The binder covers a surface of its target that is built from β-strands and edged by helices and loops, with hydrophobic side chains lying close to charged ones. The target is a RelE/StbE-family mRNA interferase toxin from a type II toxin-antitoxin system of the Patescibacteria group, and the binder is a helical protein of 78 residues.

Target sequence: MHLRTLTVRLKMSSIKSKRIEFTNLFNKQRDSAPLDVKIAFRDALELFLEHPTHAALRNHTLAGKYAGVHSIDVTADWRALYRKESEQIIFVALGTHAELYG

Starting binder: SKEELKELLEERKEIKEFIVNKKIRIKESYKVVQRAKGNPMLYEMRKDEFEMFKEMLIQYKKDLIEVEKEIEEAKKKL

In silico complex, binder last:
């Protein structure tokens, strides 16, 4: 497991911050993704950290087999999936709509 | 200082809450992994989540030990 942690402070009055974690599967999917998708994810992550509800991300919860998981748009057909824990944000998968849901 | 001790006591309380919550999450996650066995990608995703929750619990338990030490040291300074 990669031990990179990104701490995000969402309010100036908060003494807590959330860490950003990436699972092994996510890292494998990112490492094998096309370069333009890697760049797009970096940009989407930056936007997510500043404005997690920004309309361009289409941030939303998933249901059924993906209960407890959220989705954000990376490109027109690529998605990044994450879990929200009280103390962490965990990215769990990266892929096209067909790869993740098909 | 007295303020240092107060902050450490609050941190300990938060870590204990994280431990309780993560134990619950691990039990839930185990069931979710079993339900995912019919879908290889989903199974790998859920298994990664389960393993990460277990690693988080281990780290929180280490953090608790460390903050207990810091509390004892802070008490000695009073």
């Amino acid at each position: 497991m990669h031990l990179r942690t990104l701490t995000v402070r969402l309010k100036m009055s908060s003494i807590k911050s959330k860490r950003i974690e990436f699972t092994n599967l996510f890292n494998k999917q990112r490492d094998s993704a096309p370069l333009d998708v890697k760049i797009a994810f970096r940009d989407a992550l930056e936007l997510f950290l500043e404005h997690p509800t920004h309309a361009a991300l289409r941030n939303h919860t998933l249901a059924g087999k993906y209960a407890g998981v959220h989705s954000i748009d990376v490109t027109a057909d690529w998605r990044a999936l994450y879990r929200k824990e009280s103390e962490q944000i965990i990215f769990v998968a990266l892929g096209t709509h067909a790869e993740l849901y098909g | 200082s007295k303020e240092e001790l107060k902050e450490l006591l609050e941190e300990r309380k938060e870590i204990k809450e994280f431990i309780v919550n993560k134990k619950i999450r691990i039990k839930e996650s185990y069931k979710v992994v079993q339900r995912a066995k019919g879908n290889p990608m989903l199974y790998e995703m859920r298994k990664d989540e389960f393993e990460m929750f277990k690693e988080m619990l281990i780290q929180y338990k280490k953090d608790l030990i460390e903050v207990e030490k810091e509390i004892e040291e802070a008490k000695k300074k009073l």

All structures and binding outcomes here are computed predictions, not measurements, and only experiments could confirm them.

Initially, the binder's second helix supplies most of the contacts, while its first helix offers K22 and R25 to an acidic edge formed by target E85 and E87. Mutations always refer to the binder, and each round is compared with the incumbent, the best design so far.

## Round 1

L42M/E49K ranks far worse than the starting design. Binder L42 rests against target K65 and Y66, and binder E49 against target R83 and V92. Lysine at 49 would bring positive charge toward R83, a plausible source of repulsion. The variant has no reliable docked model, however, so its contacts are unknown.

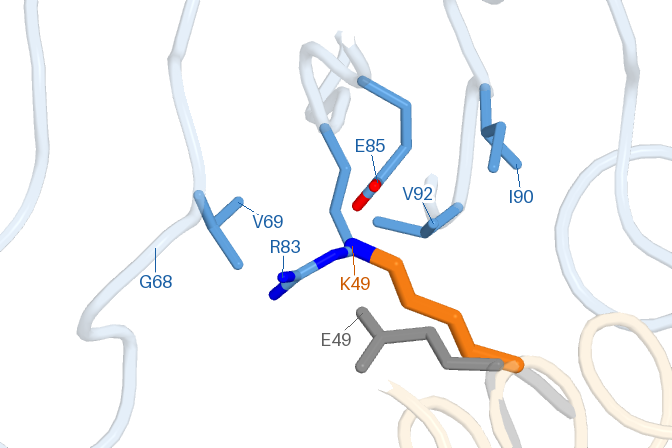
E49K overlaid on the incumbent's pose near target R83, E85 and V92, with the old side chain gray, the new one orange and target residues blue. Each close-up shows one of several predicted models, with close polar atoms joined by dashes; the description keeps to bonds found in a majority of the models.

## Round 2

With L42V/M45R/E49D/Y60M, predicted affinity falls sharply. Binder M45 occupies a hydrophobic patch of target L25, Y66, V92 and A93, where arginine's charge would probably be costly to bury. Y60M also removes the hydroxyl available for hydrogen bonding to target E87. No dependable pose emerges, and the mutations' effects cannot be separated.

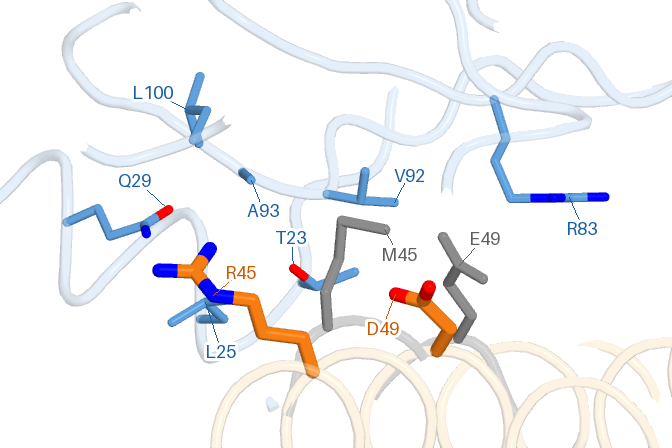
M45R and E49D overlaid on the incumbent's pose, with target L25, R83, V92 and A93.

## Round 3

K22Y/D48L is strongly disfavored by the calculation. Binder K22 forms salt bridges with target E85 and E87, while binder D48 touches target T23 and hydrogen-bonds to the backbone of target L25. Tyrosine lacks the charge for the first job, and leucine's side chain cannot hydrogen-bond. Either loss might explain why the variant cannot be placed reliably.

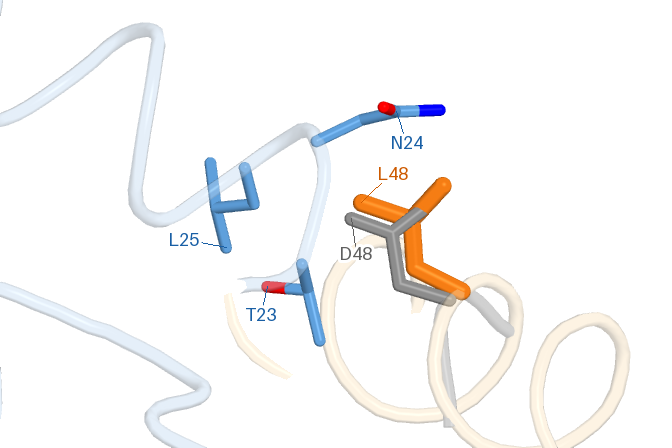
D48L overlaid on the incumbent's pose beside target T23, N24 and L25.

## Round 4

E14P/R25N/R46E/E49D scores far below the incumbent. Binder E14 and R25 normally pair with target K16 and E85, respectively, and binder R46 hydrogen-bonds to the target backbone at K65 and A67. Glutamate cannot replace arginine as a donor, and proline tends to disrupt a helix. With the docking unresolved, these remain possible causes only.

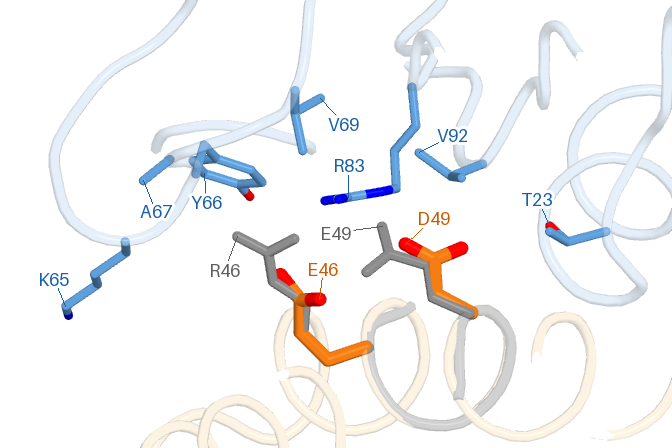
R46E and E49D overlaid on the incumbent's pose near target K65, A67 and R83.

## Round 5

K22G/M52D is predicted to weaken binding. Glycine gives up the salt bridges of binder K22, and aspartate replaces a methionine lying across target E21, T23 and I90. An acid seems ill suited to a site between a glutamate and an isoleucine, though no trustworthy pose is available to check this.

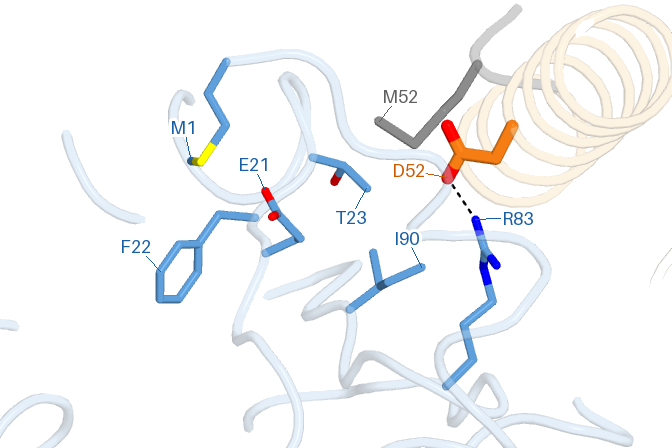
M52D with target E21, T23 and I90.

## Round 6

L42F/E49A ranks far worse. Phenylalanine needs more room than leucine beside target K65 and Y66, while alanine would leave space against target R83 and V92. Crowding or lost contact could be responsible, but the variant's placement is too uncertain to say.

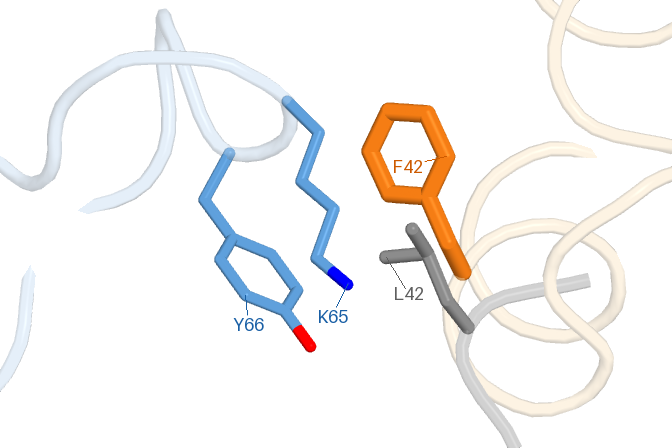
L42F beside target K65 and Y66.

## Round 7

Predicted affinity falls with L42I/E44V. Binder I42 still meets target Y66 but no longer K65, and binder V44 keeps contact with target L25 while losing the salt bridge to K28. Elsewhere, binder F18 leaves target E87 and binder M56 leaves target I90. Both new side chains branch close to the backbone, which may make the helix fit less snugly.

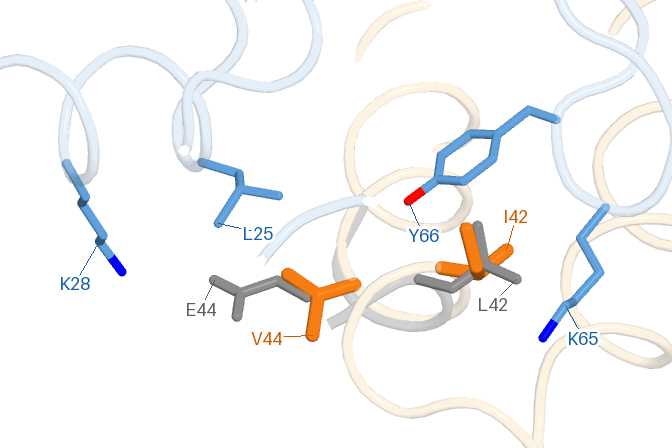
L42I and E44V with target L25, K28, K65 and Y66.

## Round 8

The calculation heavily disfavors K22R/M45Q. Arginine preserves the charge at binder position 22, whereas glutamine brings a polar amide into the hydrophobic patch around target Y66 and V92. That makes M45Q the likelier culprit, although it is not tested alone and no credible pose results.

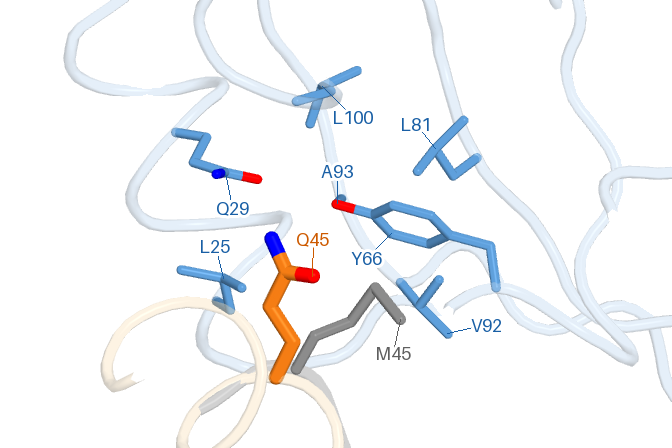
M45Q overlaid on the incumbent's pose among target L25, Y66, L81 and V92.

## Round 9

R25K/M56Y is predicted to strengthen binding and becomes the incumbent. Binder K25 keeps the salt bridge to target E85 and remains near the like charge of target R83. Binder Y56 lies against target Q88 and I90, as methionine did. Its larger ring may cover them better, but the largely unchanged contacts do not settle the cause.

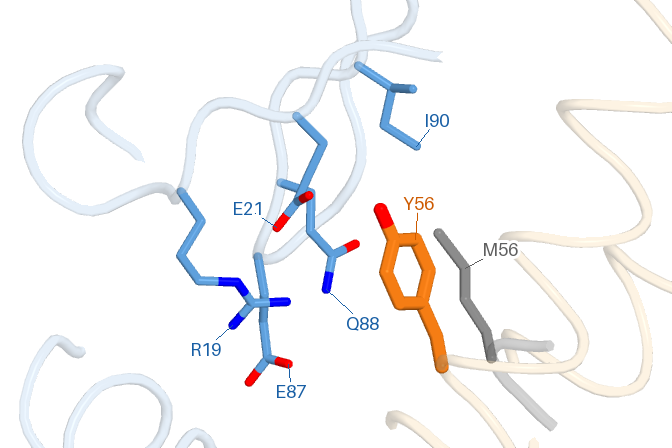
M56Y with target E21, Q88 and I90.

## Round 10

E14R/E70D scores above the incumbent and is carried forward. Binder E14, which by now only grazes target V8 and K11, becomes an arginine paired with target E87. The shorter binder D70 loses the salt bridge to target R4, and binder E11 and D63 also let go of that residue. Meanwhile, binder E51 and M52 gain contact with target M1 and L3, respectively. The new interactions may outweigh those lost.

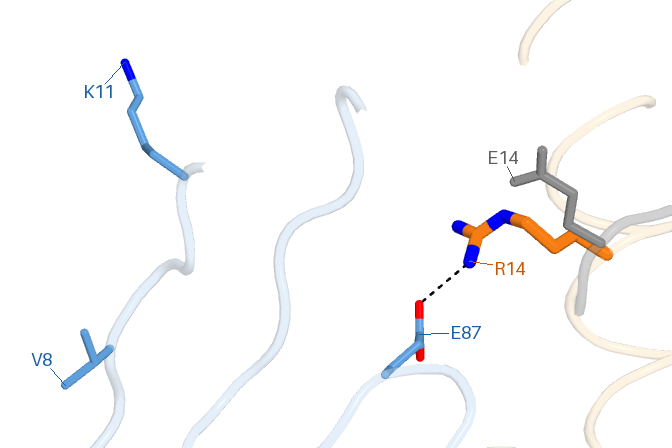
E14R with target V8, K11 and E87.

## Round 11

F18Y/E49K/M52F/Y60L brings a steep fall in predicted affinity. Lysine again replaces the binder's acid near target R83, and a rigid ring replaces the flexible methionine against target E21 and I90. Leucine cannot keep the hydrogen bond from binder Y60 to target E87, and F18Y adds a hydroxyl near that same loop. Without a settled pose, blame cannot be assigned.

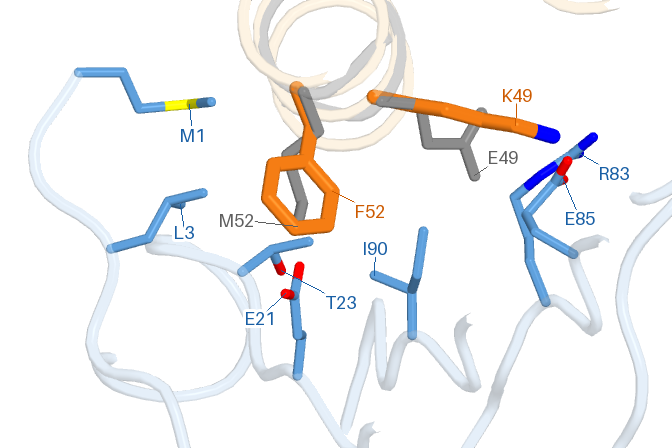
M52F and E49K overlaid on the incumbent's pose near target E21, R83 and I90.

## Round 12

E11Y/E44R ranks far worse. Binder Y11 only brushes target R9, from a position that had no steady contact. Binder R44 still touches target L25, but a salt bridge with target K28 gives way to neighboring like charges. The binder also shifts, losing contacts with target S86, M1 and L3. Repulsion in this pose may contribute, as may the tyrosine.

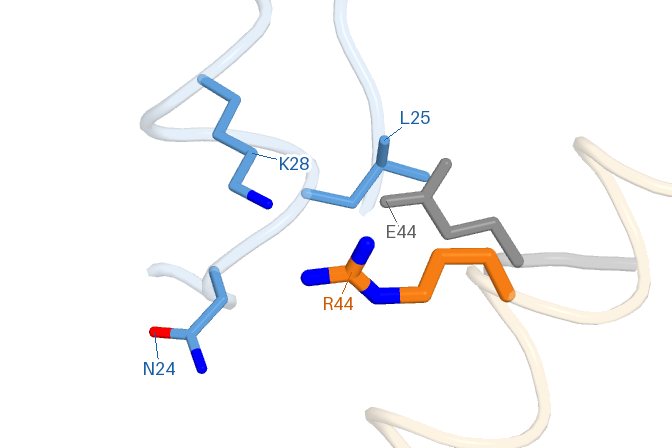
E44R beside target N24, L25 and K28.

## Round 13

E49Q/Y60F is predicted to weaken binding greatly. Both mutations nearly preserve shape, but one removes the negative charge beside target R83 and the other the hydroxyl that bonds to target E87. The docking becomes unreliable, suggesting that at least one of these polar features matters.

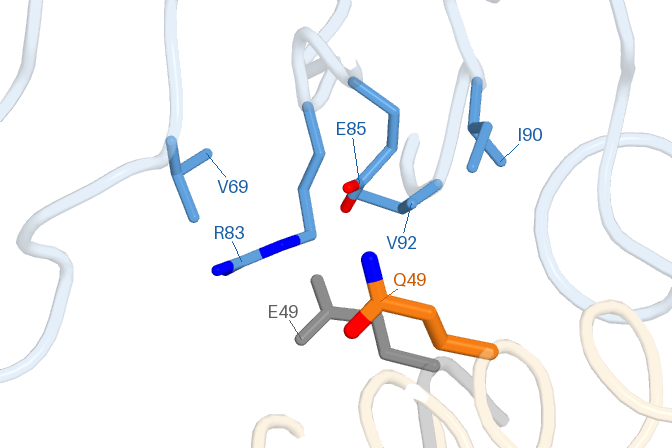
E49Q with target R83, E85 and V92.

## Round 14

K22S/R46H/D48F/F53D scores far below the incumbent and yields no convincing pose. The hydrogen bonds from binder R46 and D48 to the target backbone are at risk, and serine cannot keep the salt bridge to target E85. F53D also swaps a ring lying against target R83 and E85 for a small acid. Any of these could contribute.

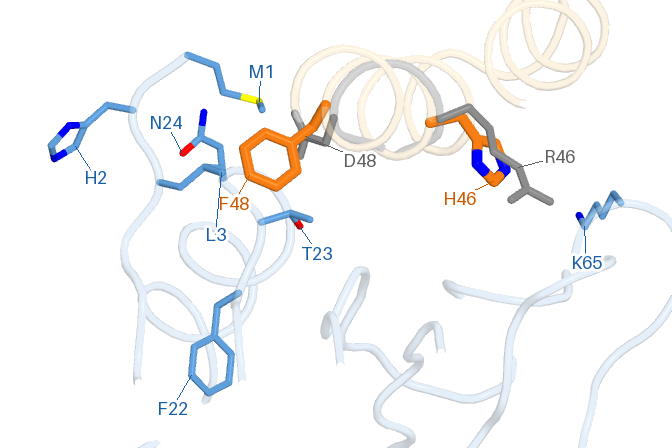
R46H and D48F overlaid on the incumbent's pose, with target T23, N24 and K65.

## Round 15

With R14E/K25R/E44R/Y56N, predicted affinity rises sharply, making this the new incumbent. The first two mutations restore starting residues: binder E14 now touches target I15 instead of pairing with E87, and binder R25 lies along target E85 while keeping the salt bridge. Binder N56 trades tyrosine's broad contact for hydrogen bonds to both target E21 and Q88, which suit an amide able to donate and accept.

The pose shifts too. Binder N21 gains a hydrogen bond to target S86, and binder K22 moves from target E85 to E87 and Q88. Binder F18 and M45 lose contact with target S86 and L25, respectively. Binder R44 touches target L25 without the close approach to K28 seen in round 12, so its effect seems to depend on context. The reorganized polar contacts may explain the gain, but no single mutation can be credited.

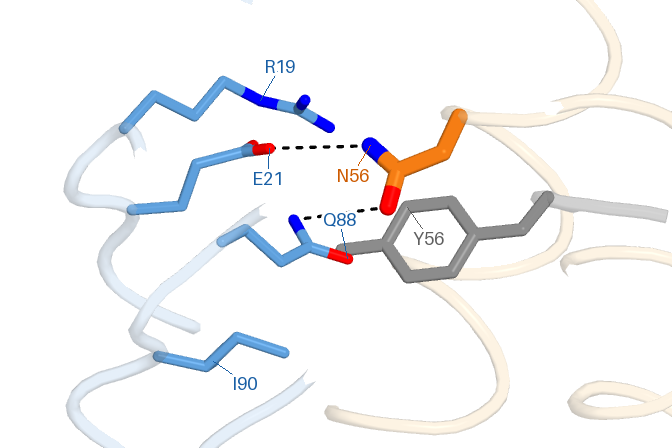
Y56N with target E21, Q88 and I90.

## Round 16

F18Y/R25Y/M41F/M52S is strongly disfavored by the calculation. R25Y removes the charge paired with target E85, and serine is too small to cover target E21, F22, T23 and I90 as binder M52 does. The other mutations add bulk beside target E87 and L100. The resulting model is too uncertain to distinguish these effects.

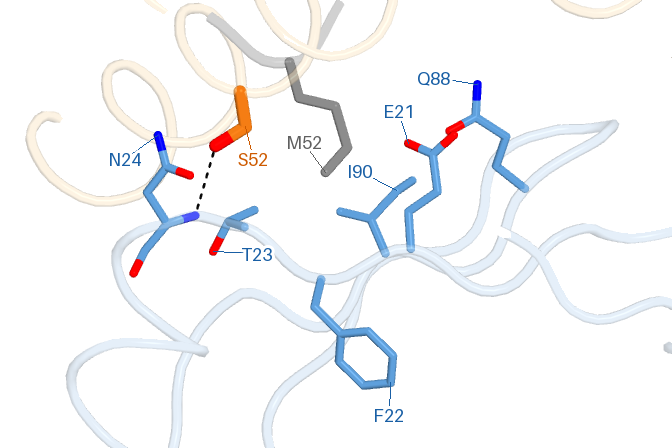
M52S with target E21, F22, T23 and I90.

## Round 17

F18D/M52D ranks far worse. Both mutations replace hydrophobic side chains with acids next to target glutamates, E87 for binder position 18 and E21 for position 52. Repulsion and lost nonpolar contact are reasonable suspects, although no reliable pose confirms them.

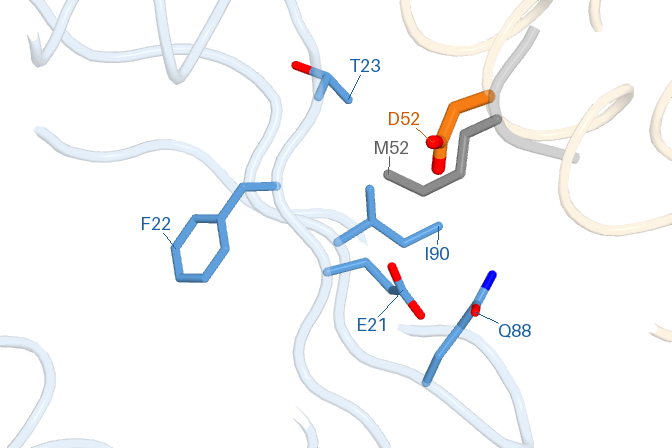
M52D with target E21, F22, T23 and I90.

## What the target wants

The best design comes from round 15. It differs from the start by E44R/M56N/E70D, ranks far better and has a confidently predicted interface.

Final binder: SKEELKELLEERKEIKEFIVNKKIRIKESYKVVQRAKGNPMLYRMRKDEFEMFKENLIQYKKDLIEVEKDIEEAKKKL

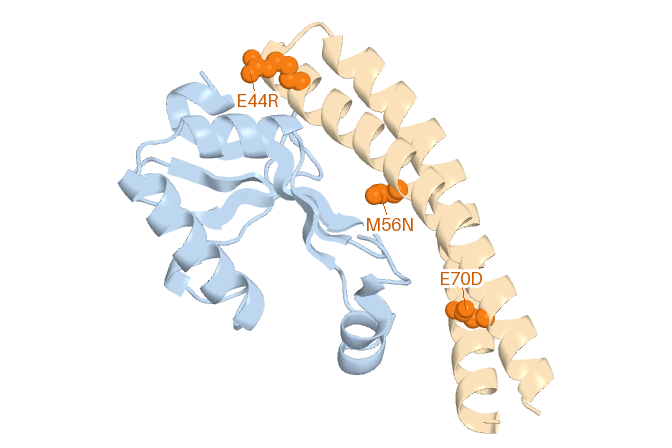
The final complex, with the target pale blue, the binder pale orange and side chains that differ from the start as orange spheres.

The predictions favor a hydrophobic center on the binder's second helix: M45 against target Y66, L81, V92 and A93, and M52 against target F22 and I90, supported by binder M41, L42 and F53. Around it they favor keeping binder R46 and D48 for backbone hydrogen bonds, and E49 for its final salt bridge with target R83.

Toward the target's E85-to-Q88 edge, the favored binder has positive side chains at 22 and 25, a nonpolar ring at 18, and hydrogen-bonding groups at 21, 56 and 60. At the periphery, binder E11 and D70 pair with target R4 in the final pose.

The calculations argue against polar or charged replacements at binder 45 and 52, reshaping L42, and removing the backbone-bonding groups. Every variant that alters E49 also ranks far worse, even with aspartate. Because mutations always come in combination, these preferences are inferences, and positions 14, 44 and 56 are best judged together with the pose they adopt.